The target was a DUF3303 family protein from the Terrabacteria group, possibly a single domain of it.

Target sequence: MLFQVNYTTRAGGSAKENEESAKRTLALFSKWSPPAGMDVKSFHARADGRGGTVVVETDDVKVLLDGPSKFGAINEFEVVPVIDIAEAVPILTEGIAWTESIS

Starting nanobody, numbered sequentially like the target: DVQLVESGGGSVQAGGSLRLSCAASGKTLNIFIMGWFRQAPGKEREGVAAGSKIDGTTYYADSVKGRFTVSLDNAENTVYLQMNSLKPEDTALYYCAARRFGWDVDYWPERVRYWGQGTQVTVSS

All structures and binding effects here were computed rather than measured, so however plausible, they remain predictions.

Taken as a pair, R99P+D104T appeared to strongly disfavor predicted binding, and the starting design remained the incumbent, the best so far. In the binder's CDR3, R99 had only grazed target S33, but D104 had formed a backbone hydrogen bond with target S30 and a salt bridge with target K31. The variant could not be placed reliably. Threonine lacks the charge for that bridge, and proline may have distorted the loop.

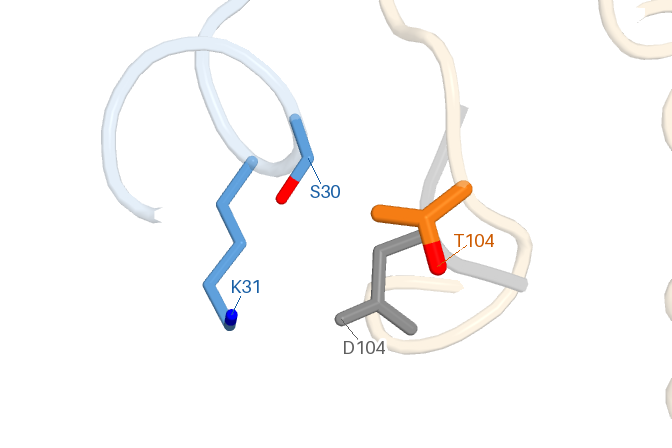
D104T beside target S30 and K31, with the variant laid onto the earlier pose (old side chain gray, new orange, target blue). The close-ups each come from a single predicted structure, whose polar contacts are dashed; the description keeps to bonds found in a majority of the models.

The predicted outcome for F101L+Y107D, compared with the incumbent, was a wash, and neither substitution was kept. Binder F101 had rested against a largely nonpolar patch of target F29, W32, P34, V40 and F43. Leucine lost F29 and V40 but added a backbone hydrogen bond to target S33. Further along CDR3, aspartate gave up most of Y107's contact with target K31. A smaller hydrophobic residue apparently sufficed at 101.

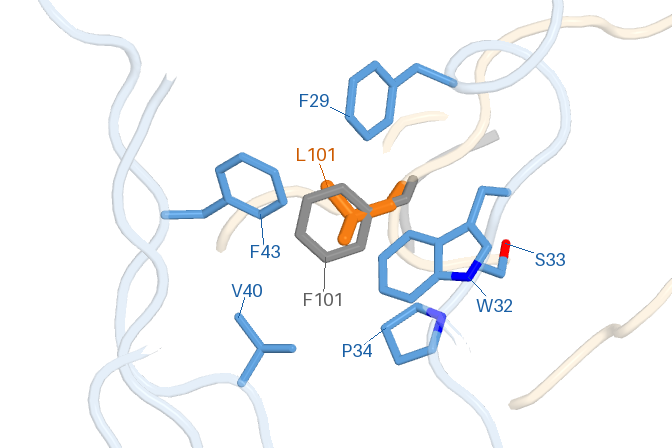
F101L among target F29, W32, S33, P34, V40 and F43.

With F101W+R113F, the binder's modelled hold became far looser, and the incumbent stood. No dependable binding mode emerged. Tryptophan may have been too bulky for the patch, although a second change came with it at CDR3 residue R113, which had only brushed target P34 and P35.

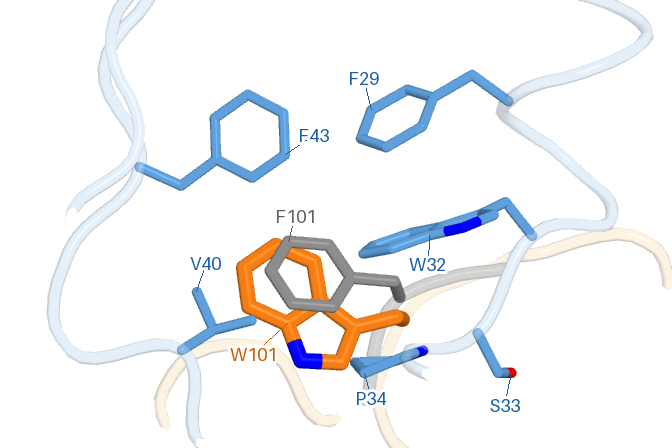
F101W with target F29, W32, S33, P34, V40 and F43.

Together, L29D+P109E appeared to favor predicted binding, and this variant became the incumbent. Binder L29, in CDR1, had scarcely reached target K41, while P109, in CDR3, had no lasting contact. Neither new acid touched the target consistently. Elsewhere, binder R99 gained hydrogen bonds to the backbone of target K31 and W32, binder R111 gained a salt bridge with target D66, and binder F101 lost target F29. The benefit was perhaps indirect, through loop shape or overall charge.

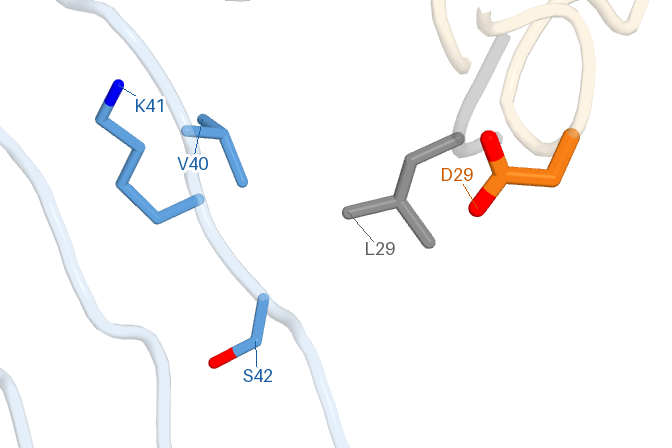
L29D near target V40, K41 and S42.

Against the new incumbent, F101I+Y107I came out even in predicted binding and was set aside. Isoleucine at 101 kept target W32, P34 and F43 and traded V40 for F29, while isoleucine at 107 lay against target K31 as tyrosine had. Neither position seemed to require a ring.

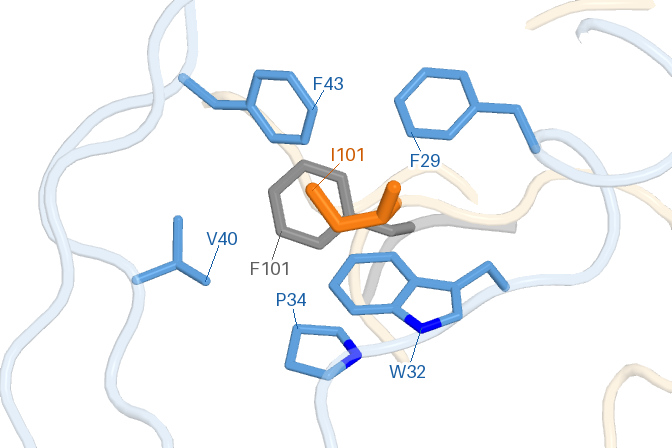
F101I among target F29, W32, P34, V40 and F43.

F101Y+R111N tightened the modelled hold and was carried forward. Tyrosine preserved phenylalanine's contacts with target W32, P34, V40 and F43. Asparagine at 111 kept target S33 but gave up P34, P35 and the D66 salt bridge, while removing a positive charge from near target K70. Binder R100 also settled against target P34 and moved its hydrogen bond from the backbone of target V40 to that of M38. Relief of charge repulsion may have helped, but neither substitution was isolated.

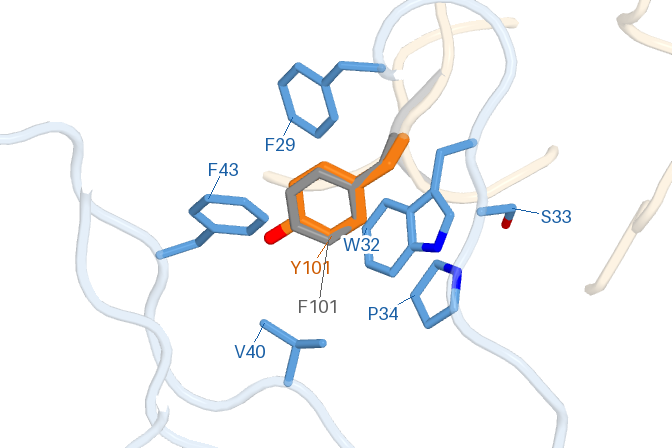
F101Y with target F29, W32, S33, P34, V40 and F43.

In combination, W103N+N111Y appeared to disfavor predicted binding and was dropped. In CDR3, W103 had covered F29 and S30 on the target's helix, and asparagine retained only the backbone hydrogen bond to S30. Tyrosine at 111 touched target S33 as before. Losing the large nonpolar ring probably outweighed two new contacts, a salt bridge from binder K27 to target D39 and packing between binder F32 and target F29.

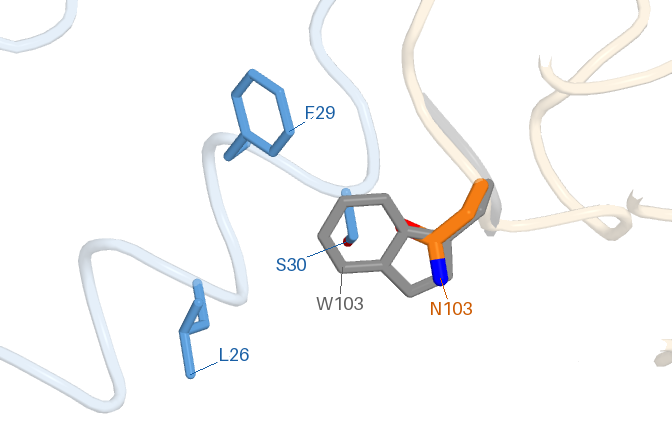
W103N beside target L26, F29 and S30.

For G102S+Y107W, the computed result was a large loss, leaving the incumbent in place. Binder G102 had made a backbone-to-backbone hydrogen bond with target W32, and the variant yielded no trustworthy pose. Such a close approach may leave no room for a side chain, though tryptophan at 107 could also have crowded target K31.

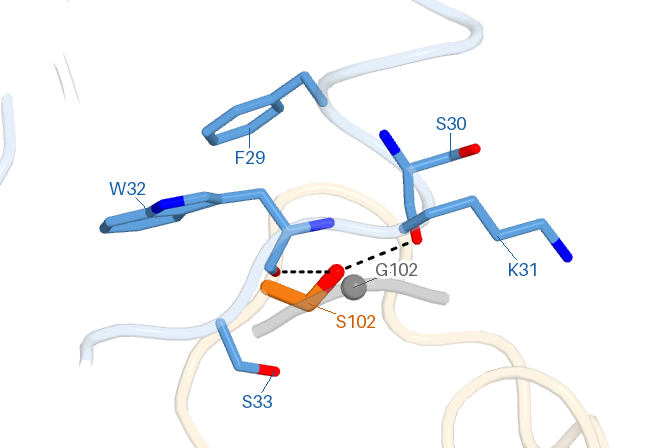
G102S along target F29, S30, K31, W32 and S33.

R99K+Y101Q left the modelled hold much looser and was rejected. Lysine kept the charge but lost arginine's hydrogen bonds to the backbone of target K31 and W32, merely skimming S33. Glutamine still reached target W32, P34 and F43 but lost V40. Binder W103 picked up target L26, and binder R100 lost its bond to target M38. Both the missing guanidinium group and a polar amide on a nonpolar patch were plausible causes.

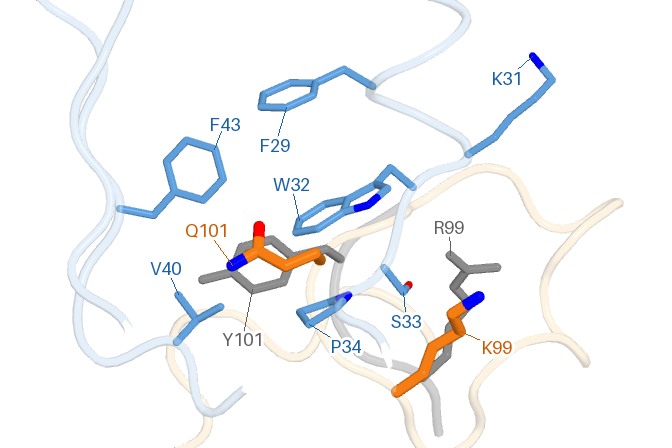
Y101Q and R99K with target F29, K31, W32, S33, P34, V40 and F43.

Taken together, R99F+Y107Q appeared to weigh heavily against predicted binding, so the incumbent stayed. No credible complex was obtained. Phenylalanine could not supply R99's side-chain hydrogen bonds to target K31 and W32. Position 107 had already tolerated quite different residues, making 99 the likelier source of the loss.

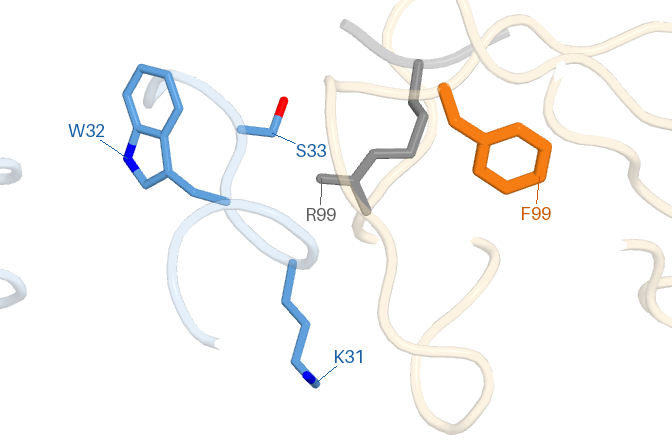
R99F near target K31, W32 and S33, with the variant laid onto the earlier pose.

Relative to the incumbent, Y101I+W103L was a large predicted loss and was discarded. Both aromatic rings over the target surface from F29 to F43 were removed, and the binder's placement became uncertain. Isoleucine had been tolerated at 101 in an earlier background, which suggested that the trouble was leucine at 103 or the shrinking of both residues at once.

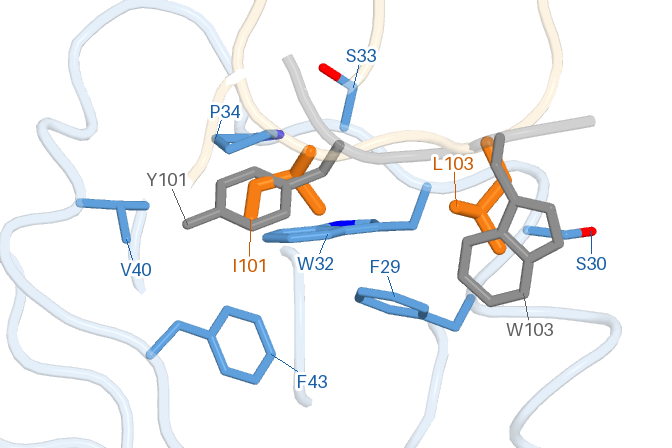
Y101I and W103L with target F29, S30, W32, S33, P34, V40 and F43.

Under G102L+Y107D, the modelled grip was far weaker, and nothing was carried forward. The variant lacked a reliable pose. Since Y107D had appeared in a neutral variant before, suspicion fell on leucine, whose bulk may have kept the binder's backbone from meeting target W32.

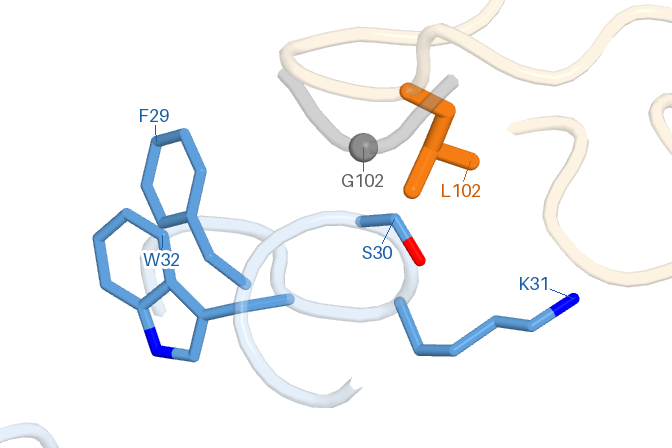
G102L beside target F29, S30, K31 and W32.

Jointly, Y101H+G102N appeared to disfavor predicted binding sharply, and the incumbent held. Histidine offered the target's nonpolar patch a smaller, more polar ring, while asparagine added a side chain at the backbone contact with target W32. Without a convincing pose, the two effects could not be separated.

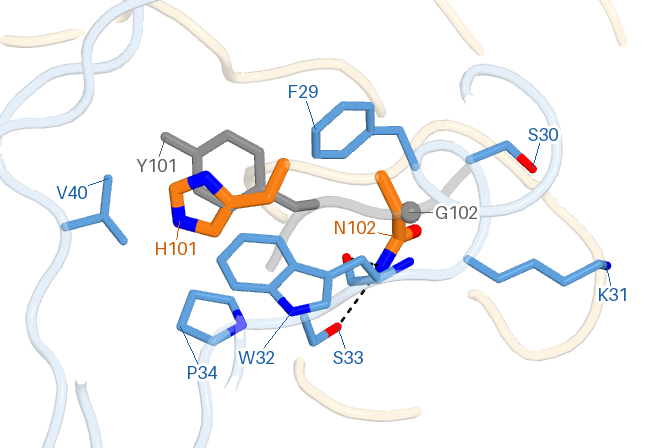
Y101H and G102N with target F29, S30, K31, W32, S33, P34 and V40.

The predicted outcome for Y101E+G102L was a steep loss against the incumbent, which was retained. Again the binder could not be positioned with confidence. Burying a carboxylate against target W32, P34 and F43 would be costly, and glycine 102 had been replaced as well.

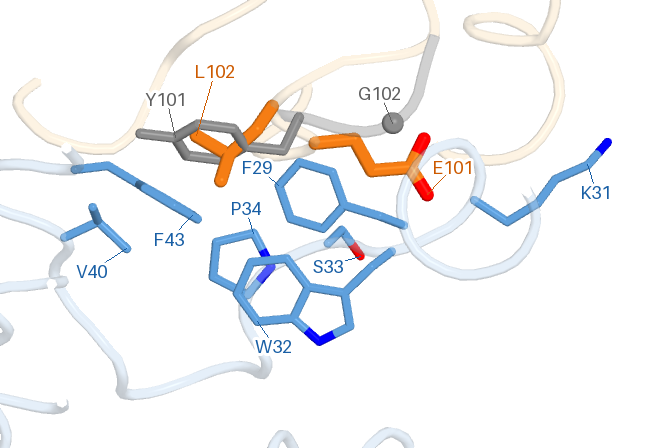
Y101E and G102L with target F29, K31, W32, S33, P34, V40 and F43.

With Y101F+W103F, the modelled hold was neither tighter nor looser, and the incumbent was kept. F101 retained tyrosine's contacts and added target F29. F103 preserved tryptophan's packing and its backbone bond to target S30, and also reached target L26. Binder R100 lost target P34 and M38. Unlike the asparagine and leucine variants, this one kept an aromatic ring at 103, which may explain why it was tolerated.

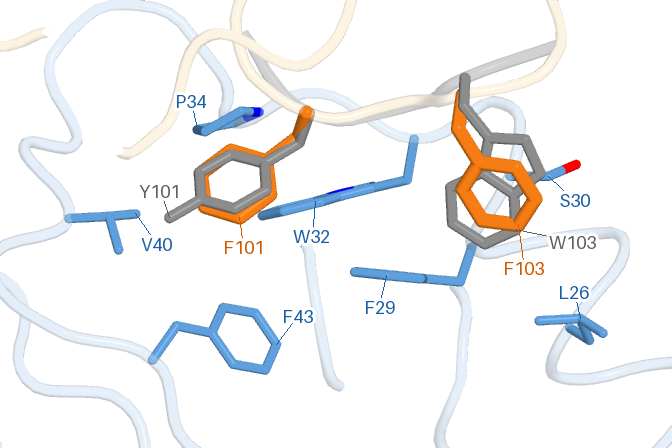
Y101F and W103F with target L26, F29, S30, W32, P34, V40 and F43.

As a pair, R100E+Y107N appeared to favor predicted binding and became the incumbent. Glutamate kept the backbone hydrogen bond to target S33 but gave up arginine's contacts with target P34 and M38. Asparagine stayed against target K31 and added a hydrogen bond to its backbone. Binder Y101 regained target F29, binder N111 left target S33, and binder R99 exchanged its bonds to the K31 and W32 backbone for contact with S33. The new bond at 107 or the reduced positive charge near target lysines may have helped, but the contacts did not settle which.

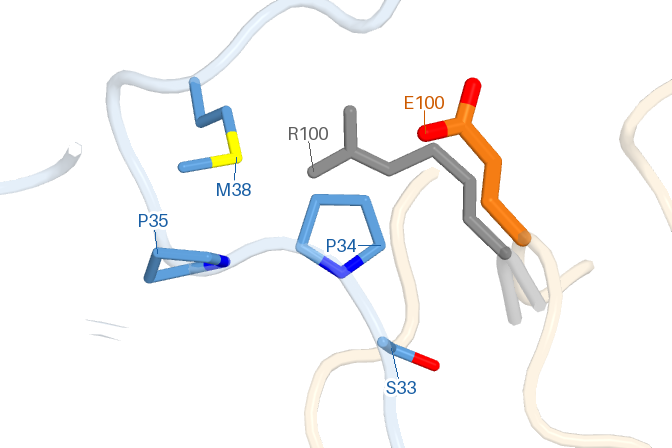
R100E near target S33, P34, P35 and M38.

That variant, carrying L29D+R100E+F101Y+Y107N+P109E+R111N, was the best overall. It was predicted to bind far better than the starting design, although confidence in its modelled interface was only moderate.

Final sequence: DVQLVESGGGSVQAGGSLRLSCAASGKTDNIFIMGWFRQAPGKEREGVAAGSKIDGTTYYADSVKGRFTVSLDNAENTVYLQMNSLKPEDTALYYCAAREYGWDVDNWEENVRYWGQGTQVTVSS

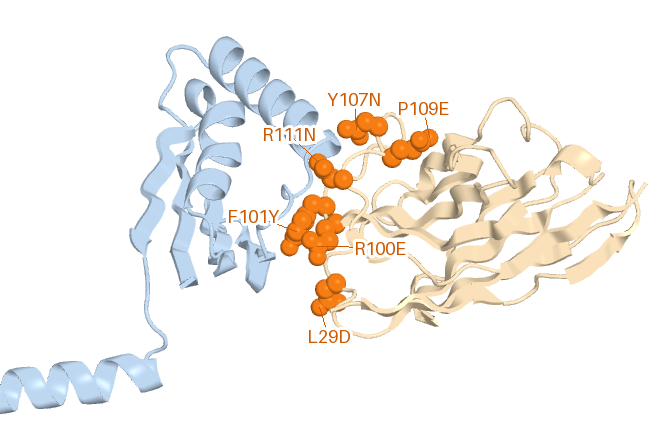
The final complex, with the target pale blue, the binder pale orange and side chains that differ from the start as orange spheres.

The predictions favored a binder whose CDR3 residues 100 to 104 ran along target S30 to S33, held by backbone hydrogen bonds. Position 101 needed a mostly hydrophobic side chain for target F29, W32, P34, V40 and F43: tyrosine, phenylalanine, leucine and isoleucine all served. Position 102 was best left as glycine, and 103 as tryptophan or phenylalanine over target F29 and S30. The best design also kept arginine at 99 beside target S33 and aspartate at 104 opposite target K31, with asparagine at 107 bonding to that lysine's backbone. Every improvement made the binder's net charge more negative, though not by adding salt bridges from the new acids.

The predictions argued against replacing R99, adding any side chain at 102, losing the ring at 103, or putting tryptophan, glutamine, histidine or glutamate at 101. Because substitutions always came in pairs, each of these preferences remained an inference.